# An antibody Fv against a Psychrosphaera response regulator

The starting design is an antibody Fv that sits on a patch of helices and loops on its target, a response regulator from Psychrosphaera.

Target sequence, possibly one domain of the protein: MKKIKILLVDDEEFNFEMLALSLGERFELCYVSSGQKALQKTIVNKPDILLLDVCMPGIDGYDTCRLLKNTPETSQIPVIMLSGLEAETDKKEGFAAGCDDYVTKPFDMTELIEKIERYTVKKK

Starting design: VH: QVQLVQSGAEVKKPGSSVKVSCKASGGRFDLPLLSWVRQAPGQGLEWMGRIVVSNGNTNYAQKFQGRVTITADKSTSTAYMELSSLRSEDTAVYYCARITVTMVGKRSHADMRVWGQGTAVTVSS VL: DIQMTQSPSSLSASVGDRVTITCRASQSISNRLSWYQQKPGKAPKLLIYAASTLQSGVPSRFSGSGSGTDFTLTITSLQPEDFATYYCQQNTLSTATFGQGTKVEIK

Folding the sequences together gives this model.
Amino acid sequence: MKKIKILLVDDEEFNFEMLALSLGERFELCYVSSGQKALQKTIVNKPDILLLDVCMPGIDGYDTCRLLKNTPETSQIPVIMLSGLEAETDKKEGFAAGCDDYVTKPFDMTELIEKIERYTVKKK
Amino acid sequence: QVQLVQSGAEVKKPGSSVKVSCKASGGRFDLPLLSWVRQAPGQGLEWMGRIVVSNGNTNYAQKFQGRVTITADKSTSTAYMELSSLRSEDTAVYYCARITVTMVGKRSHADMRVWGQGTAVTVSS
Amino acid sequence: DIQMTQSPSSLSASVGDRVTITCRASQSISNRLSWYQQKPGKAPKLLIYAASTLQSGVPSRFSGSGSGTDFTLTITSLQPEDFATYYCQQNTLSTATFGQGTKVEIK
Repeated sequence: MKKIKILLVDDEEFNFEMLALSLGERFELCYVSSGQKALQKTIVNKPDILLLDVCMPGIDGYDTCRLLKNTPETSQIPVIMLSGLEAETDKKEGFAAGCDDYVTKPFDMTELIEKIERYTVKKK
Repeated sequence: QVQLVQSGAEVKKPGSSVKVSCKASGGRFDLPLLSWVRQAPGQGLEWMGRIVVSNGNTNYAQKFQGRVTITADKSTSTAYMELSSLRSEDTAVYYCARITVTMVGKRSHADMRVWGQGTAVTVSS
Repeated sequence: DIQMTQSPSSLSASVGDRVTITCRASQSISNRLSWYQQKPGKAPKLLIYAASTLQSGVPSRFSGSGSGTDFTLTITSLQPEDFATYYCQQNTLSTATFGQGTKVEIK
């Protein structure tokens, strides 16, 4: 049985550790701490979906998403943006960068898993 | 909606062990993180430990290390807490609680949002 | 293990009063602090998480503040149903520690 592979791009390692504790056996979680490293990790890891934090130092989540969506090897992989901002402007910027969906903080893991399944269960 | 139902009250002698169960029902989501918390009569809340139900990993409070064993059975959605070498000071109500992980801002948080009804354990000669 | 110290251990107040309860952690816990309410014979109920985020269904008269080691729960206009014991709790990665509790009694 193949696990659904998730790549988390988030500069806070504690978020990776907490998410890893919350996921069931159907998921495999991989991690990078910066947008700068996301493209190469995505090419090597070939995840089924990316979770991409918006607010990161260096290149932010929007620029990271643009890079992934403009790169042929990674452009087909679903990207869900994780944002602490609820304003309509932030949603517009995320979708303009090419993201597939958006989750606004605060959210619990039930909400996040439902989103992940929407973009990965259909890929059978 | 998730509910946690615990086993019934127990009376135990010093030196024995007690095993309290906590059955989860409702909800269709993957396995919860569960904690056990106790409260002696007239006293505050005391965290005993937690389990990652999906893989069996546990962490225990230092006070209970060596006496507490927390386990889970995924097929029945039931967690267990066993406390050995009981003393009169172990007389308490024992609660299980589901931990919910929430992302808020840049940080993740783990909070006990759903609690069992409690199991009274009395240790007396 | 991180130690959590609440102050005061008890207080008496009247309906309508502003009540402040403090909690101090033995080391920085960032904003990883929760507040619980417990009434006699009942399991605790979550009020506030992430130091200041109000749980769904909790009245807006409850608020939390603080970061690092010093945290405060405030009830701005005490109601009859608010007489209870309040606990702070740190919830870092794999452990949880409760404060000793603050009993809020009717004056």

Residues are numbered sequentially along each chain. CDR-H3 supplies most of the contacts: heavy-chain Val101 and Met103 form backbone hydrogen bonds with target Met109 and Phe107, while heavy-chain Lys106 reaches a cluster of target aspartates. Alongside, light-chain Arg32 rests on target Phe14, and light-chain Leu93 on target Met18 and Leu21.

Every structure and outcome here is predicted, and none is measured. Each step mutates the best design so far, called the reference, and is ranked against it.

## CDR-H3 and the neighbouring loops

What happens with isoleucine in place of heavy-chain Lys106 and valine in place of light-chain Leu93? The design ranks far worse. In the reference, the lysine forms salt bridges with target Asp10, Asp11 and Asp53, which isoleucine cannot do. Lost charge pairing is a plausible cause, but the mutant has no reliable pose and the two mutations are not separated.

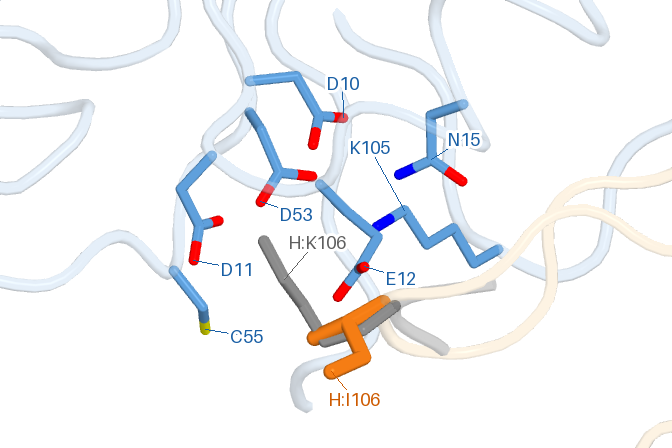
Isoleucine (orange) in place of heavy-chain Lys106 (gray), with target residues in blue, including Asp10, Asp11 and Asp53. Only one of the repeated predictions is pictured each time, with dashes for its possible hydrogen bonds; the text follows the consensus of the predictions, so the two can differ.

How does the design fare with valine in place of heavy-chain Thr100 and lysine in place of heavy-chain Arg107? Its rank is essentially unchanged, and the reference stays. Valine resembles threonine in shape and lies against target Asp108 just as it does. Lysine keeps the positive charge and, like arginine, only grazes target Asn15.

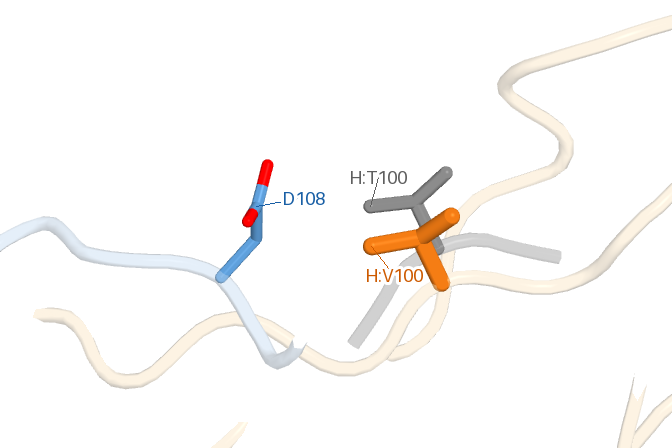
Valine in place of heavy-chain Thr100, with target Asp108.

What about methionine in place of heavy-chain Leu33, histidine in place of heavy-chain Gly105 and phenylalanine in place of light-chain Leu93? This combination ranks far worse. Both original leucines touch target Leu21, and the glycine backbone hydrogen-bonds to target Lys105. Larger side chains may crowd these sites, though the mutant's placement is too uncertain to show it.

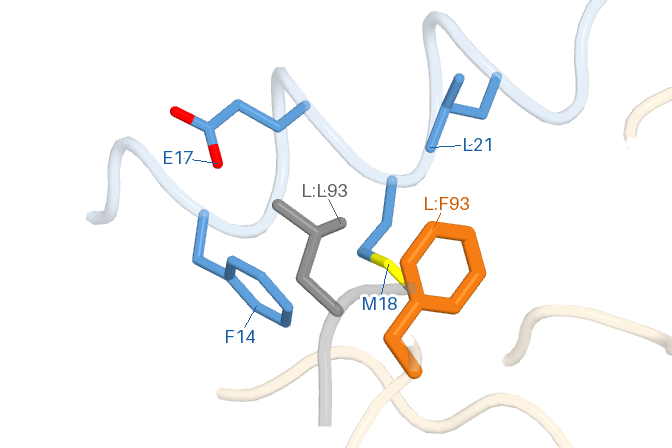
Phenylalanine in place of light-chain Leu93, with target Phe14, Glu17, Met18 and Leu21.

What follows from serine in place of heavy-chain Asp30 and asparagine in place of heavy-chain Val101? The pair ranks far worse, and no dependable pose emerges. The aspartate has a salt bridge with target Arg26, while the valine nestles among target Met18, Ser22 and Met109. A polar amide probably suits those methionines poorly, but either mutation could contribute.

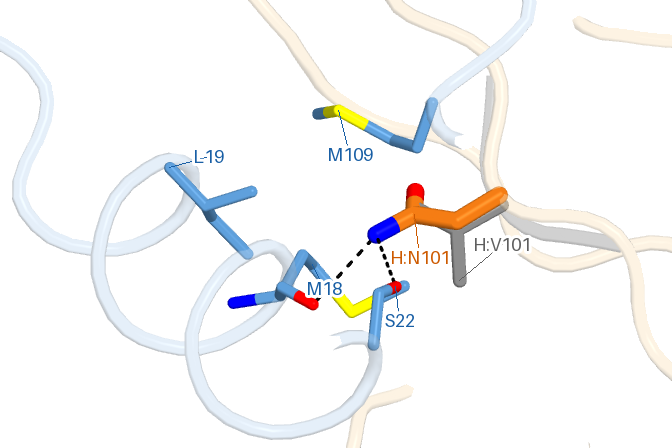
Asparagine in place of heavy-chain Val101, with target Met18, Leu19, Ser22 and Met109.

And proline in place of heavy-chain Val101, with histidine in place of heavy-chain Arg107? The result ranks worse. Proline keeps both target methionines and a backbone hydrogen bond to target Met109, but loses target Ser22. Histidine settles against target Glu12, and new contacts join heavy-chain Met103 to target Lys105 and heavy-chain Ala110 to target Met18. Added contacts alone evidently do not ensure a better rank.

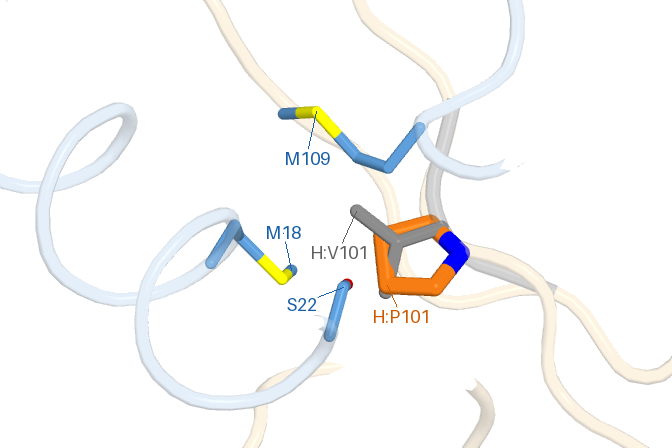
Proline in place of heavy-chain Val101, with target Met18, Ser22 and Met109.

## The flanks: CDR-L3 and CDR-H1

What does phenylalanine in place of light-chain Leu93 do alone? It ranks worse. The ring touches target Met18 and Leu21 as leucine does, while heavy-chain Val52 gains target Leu21 and heavy-chain Met103 gains target Lys105. These contacts do not explain the drop; a bulky, rigid ring may simply fit this helix less well.

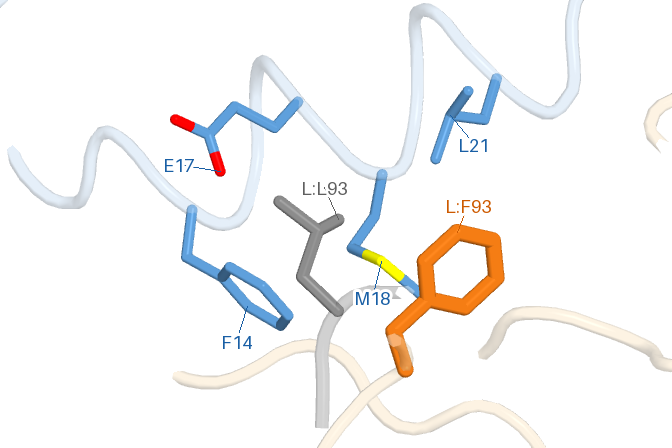
Phenylalanine in place of light-chain Leu93, with target residues including Met18 and Leu21.

Where does a design stand with tyrosine in place of heavy-chain Phe29, isoleucine in place of heavy-chain Asp30 and phenylalanine in place of light-chain Tyr49? It ranks worse and cannot be placed with confidence. In the reference, heavy-chain Phe29 has no stable target contact, and the framework tyrosine only brushes target Pro106. Isoleucine cannot keep the salt bridge to target Arg26, though its share of the decline is unknown.

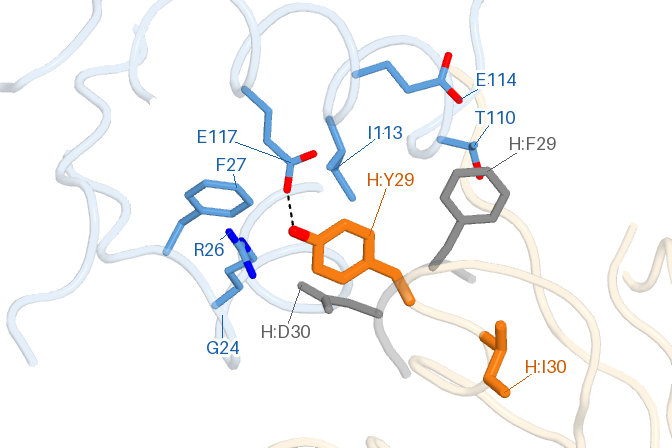
Tyrosine in place of heavy-chain Phe29 and isoleucine in place of heavy-chain Asp30, with target residues including Arg26, Ile113 and Glu117.

What comes of tyrosine in place of heavy-chain Pro32? This step ranks better and gives the new reference. Neither residue holds a steady contact with the target. Elsewhere, heavy-chain Met103 gains target Lys105, heavy-chain Val101 loses target Ser22, and the salt bridge from heavy-chain Asp30 to target Arg26 disappears. The benefit looks indirect, perhaps because removing proline lets CDR-H1 settle differently.

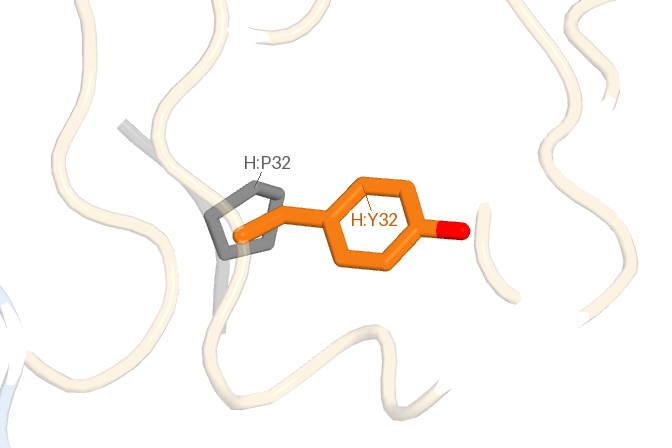
Tyrosine in place of heavy-chain Pro32, with no target residue near enough to draw.

How do phenylalanine in place of light-chain Asn91 and valine in place of light-chain Leu93 compare? Together they rank better, and both carry forward. Unlike the asparagine, phenylalanine lies against target Phe14. Valine keeps target Met18 and trades target Leu21 for Phe14 and Glu17. Heavy-chain Leu33 now meets target Leu21, and heavy-chain Ser108 meets target Phe14. Fuller burial of that aromatic ring is a likely benefit, though neither mutation is tested alone.

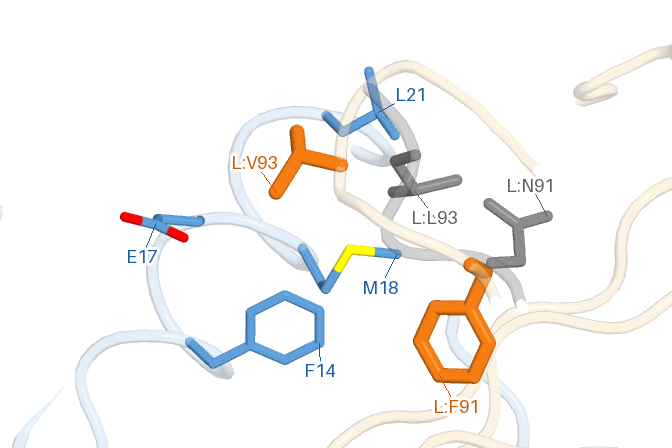
Phenylalanine in place of light-chain Asn91 and valine in place of light-chain Leu93, with target Phe14, Glu17, Met18 and Leu21.

## Around the target's acidic loop and Phe14

What is the effect of lysine in place of heavy-chain Asn57, arginine in place of heavy-chain Lys106 and tyrosine in place of light-chain Arg32? The trio ranks worse. Arginine keeps the salt bridge to target Asp11 but not the one to Asp53. Tyrosine stays on target Phe14, although heavy-chain Ser108 loses its contact there. Heavy-chain position 57, in CDR-H2, has no lasting contact either way. No single cause can be picked out.

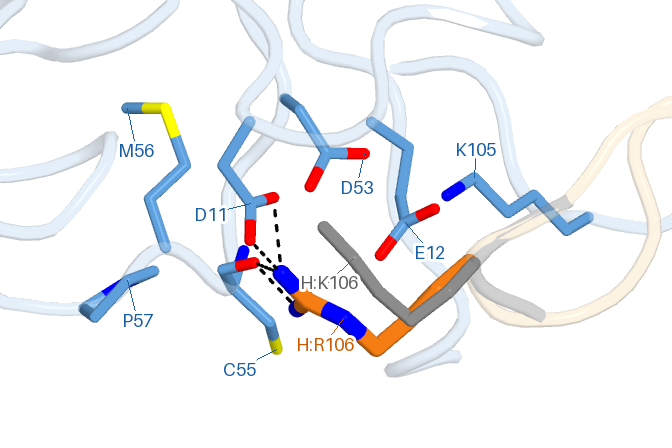
Arginine in place of heavy-chain Lys106, with target residues including Asp11, Asp53 and Cys55.

What about serine in place of heavy-chain Thr102, phenylalanine in place of light-chain Tyr49 and aspartate in place of light-chain Phe91? This design ranks worse. Serine moves against target Asp108, but light-chain position 49 loses its faint touch on target Pro106, and light-chain Val93 shifts from target Glu17 to Leu21. Aspartate gives up target Phe14, a plausible cost of replacing a ring with a small charged group, though the mutations are not separated.

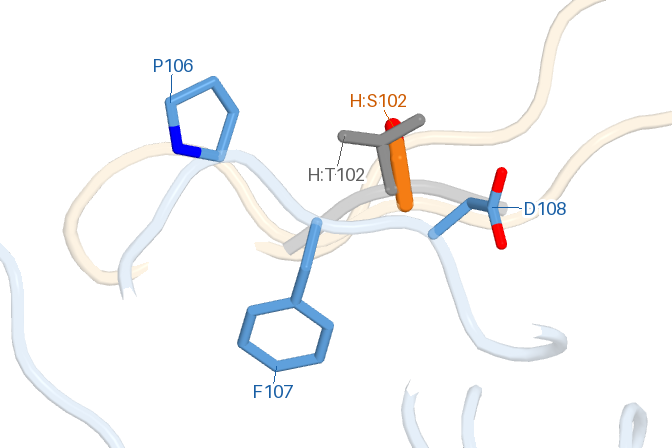
Serine in place of heavy-chain Thr102, with target Pro106, Phe107 and Asp108.

What results from arginine in place of heavy-chain Lys106, methionine in place of heavy-chain Ala110 and glutamate in place of light-chain Arg32? The design ranks better and becomes the reference. Arginine pairs with target Asp11 and Glu12, giving up Asp53 and Cys55. Methionine rests on target Met18, which alanine scarcely reaches. Glutamate keeps the contact with target Phe14, and heavy-chain Arg107 joins it there. Since heavy-chain Arg106 also appears in a design that ranks worse, the credit belongs to the combination.

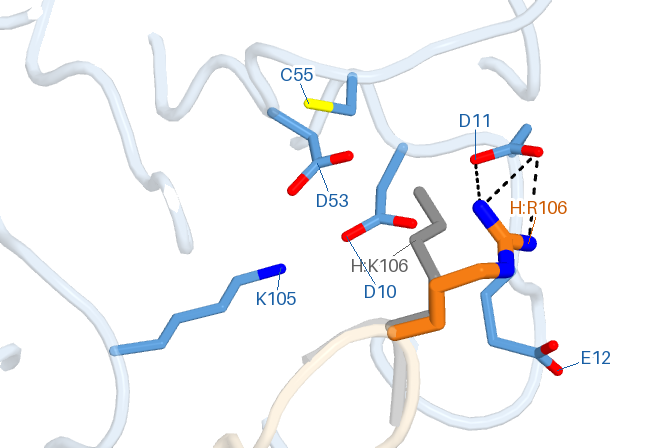
Arginine in place of heavy-chain Lys106, with target residues including Asp10, Asp11, Glu12 and Asp53.

How does tyrosine in place of heavy-chain Arg107 fare? It ranks far worse. Arginine now lies across target Glu12 and Phe14 and forms a salt bridge with the glutamate. Tyrosine retains only the packing against target Glu12, and heavy-chain Val101 loses target Met18. A neutral ring apparently cannot serve both the acid and its aromatic neighbour.

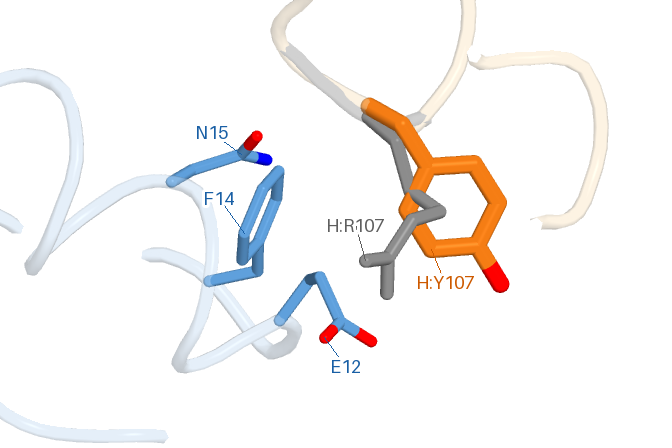
Tyrosine in place of heavy-chain Arg107, with target Glu12, Phe14 and Asn15.

And glycine in place of heavy-chain Asn55, with lysine in place of heavy-chain Arg107? The pair ranks worse. Glycine, like asparagine, only skims target Glu25. Lysine touches target Glu12 and Phe14 but forms no salt bridge. This may explain the contrast with the earlier lysine step, where arginine has no bridge to lose, although the glycine could also matter.

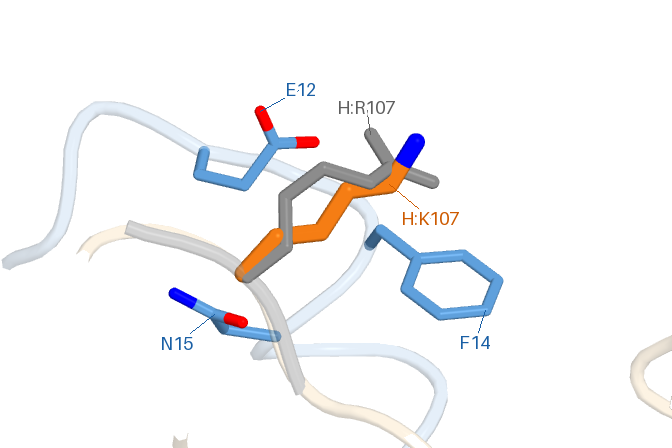
Lysine in place of heavy-chain Arg107, with target Glu12, Phe14 and Asn15.

## The whole interface

The best design carries heavy-chain Tyr32, Arg106 and Met110 with light-chain Glu32, Phe91 and Val93. It ranks far better than the start, and its interface is confidently predicted.

Final design: VH: QVQLVQSGAEVKKPGSSVKVSCKASGGRFDLYLLSWVRQAPGQGLEWMGRIVVSNGNTNYAQKFQGRVTITADKSTSTAYMELSSLRSEDTAVYYCARITVTMVGRRSHMDMRVWGQGTAVTVSS VL: DIQMTQSPSSLSASVGDRVTITCRASQSISNELSWYQQKPGKAPKLLIYAASTLQSGVPSRFSGSGSGTDFTLTITSLQPEDFATYYCQQFTVSTATFGQGTKVEIK

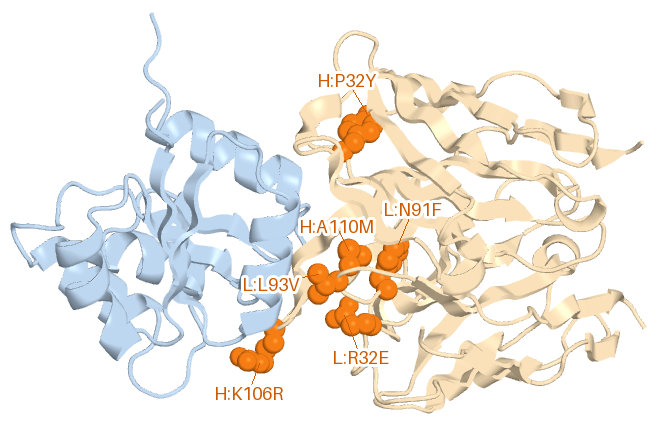
The final complex, with the target pale blue, the binder pale orange and side chains that differ from the start as orange spheres.

The predictions favor a CDR-H3 with a nonpolar core. Heavy-chain Val101 and Met103 bond to the target backbone at Met109 and Phe107 and, with heavy-chain Met110, cover target Met18, Phe107 and Met109. Beside them, target Asp11 and Glu12 call for positive side chains, here heavy-chain Arg106 and Arg107. Small heavy-chain Gly105 and Ser108 hydrogen-bond to target Lys105 and Asn15.

On the flanks, the predictions favor covering target Phe14, with compact valine at light-chain 93 paired with phenylalanine at 91, although that ring is not among the final design's steady contacts. They also favor tyrosine over proline at heavy-chain 32.

The clearest things to avoid are phenylalanine at light-chain 93 and tyrosine at heavy-chain 107. With less certainty, combined mutations argue against removing the charge at heavy-chain 106, enlarging heavy-chain Gly105, asparagine or proline at heavy-chain 101, and aspartate at light-chain 91.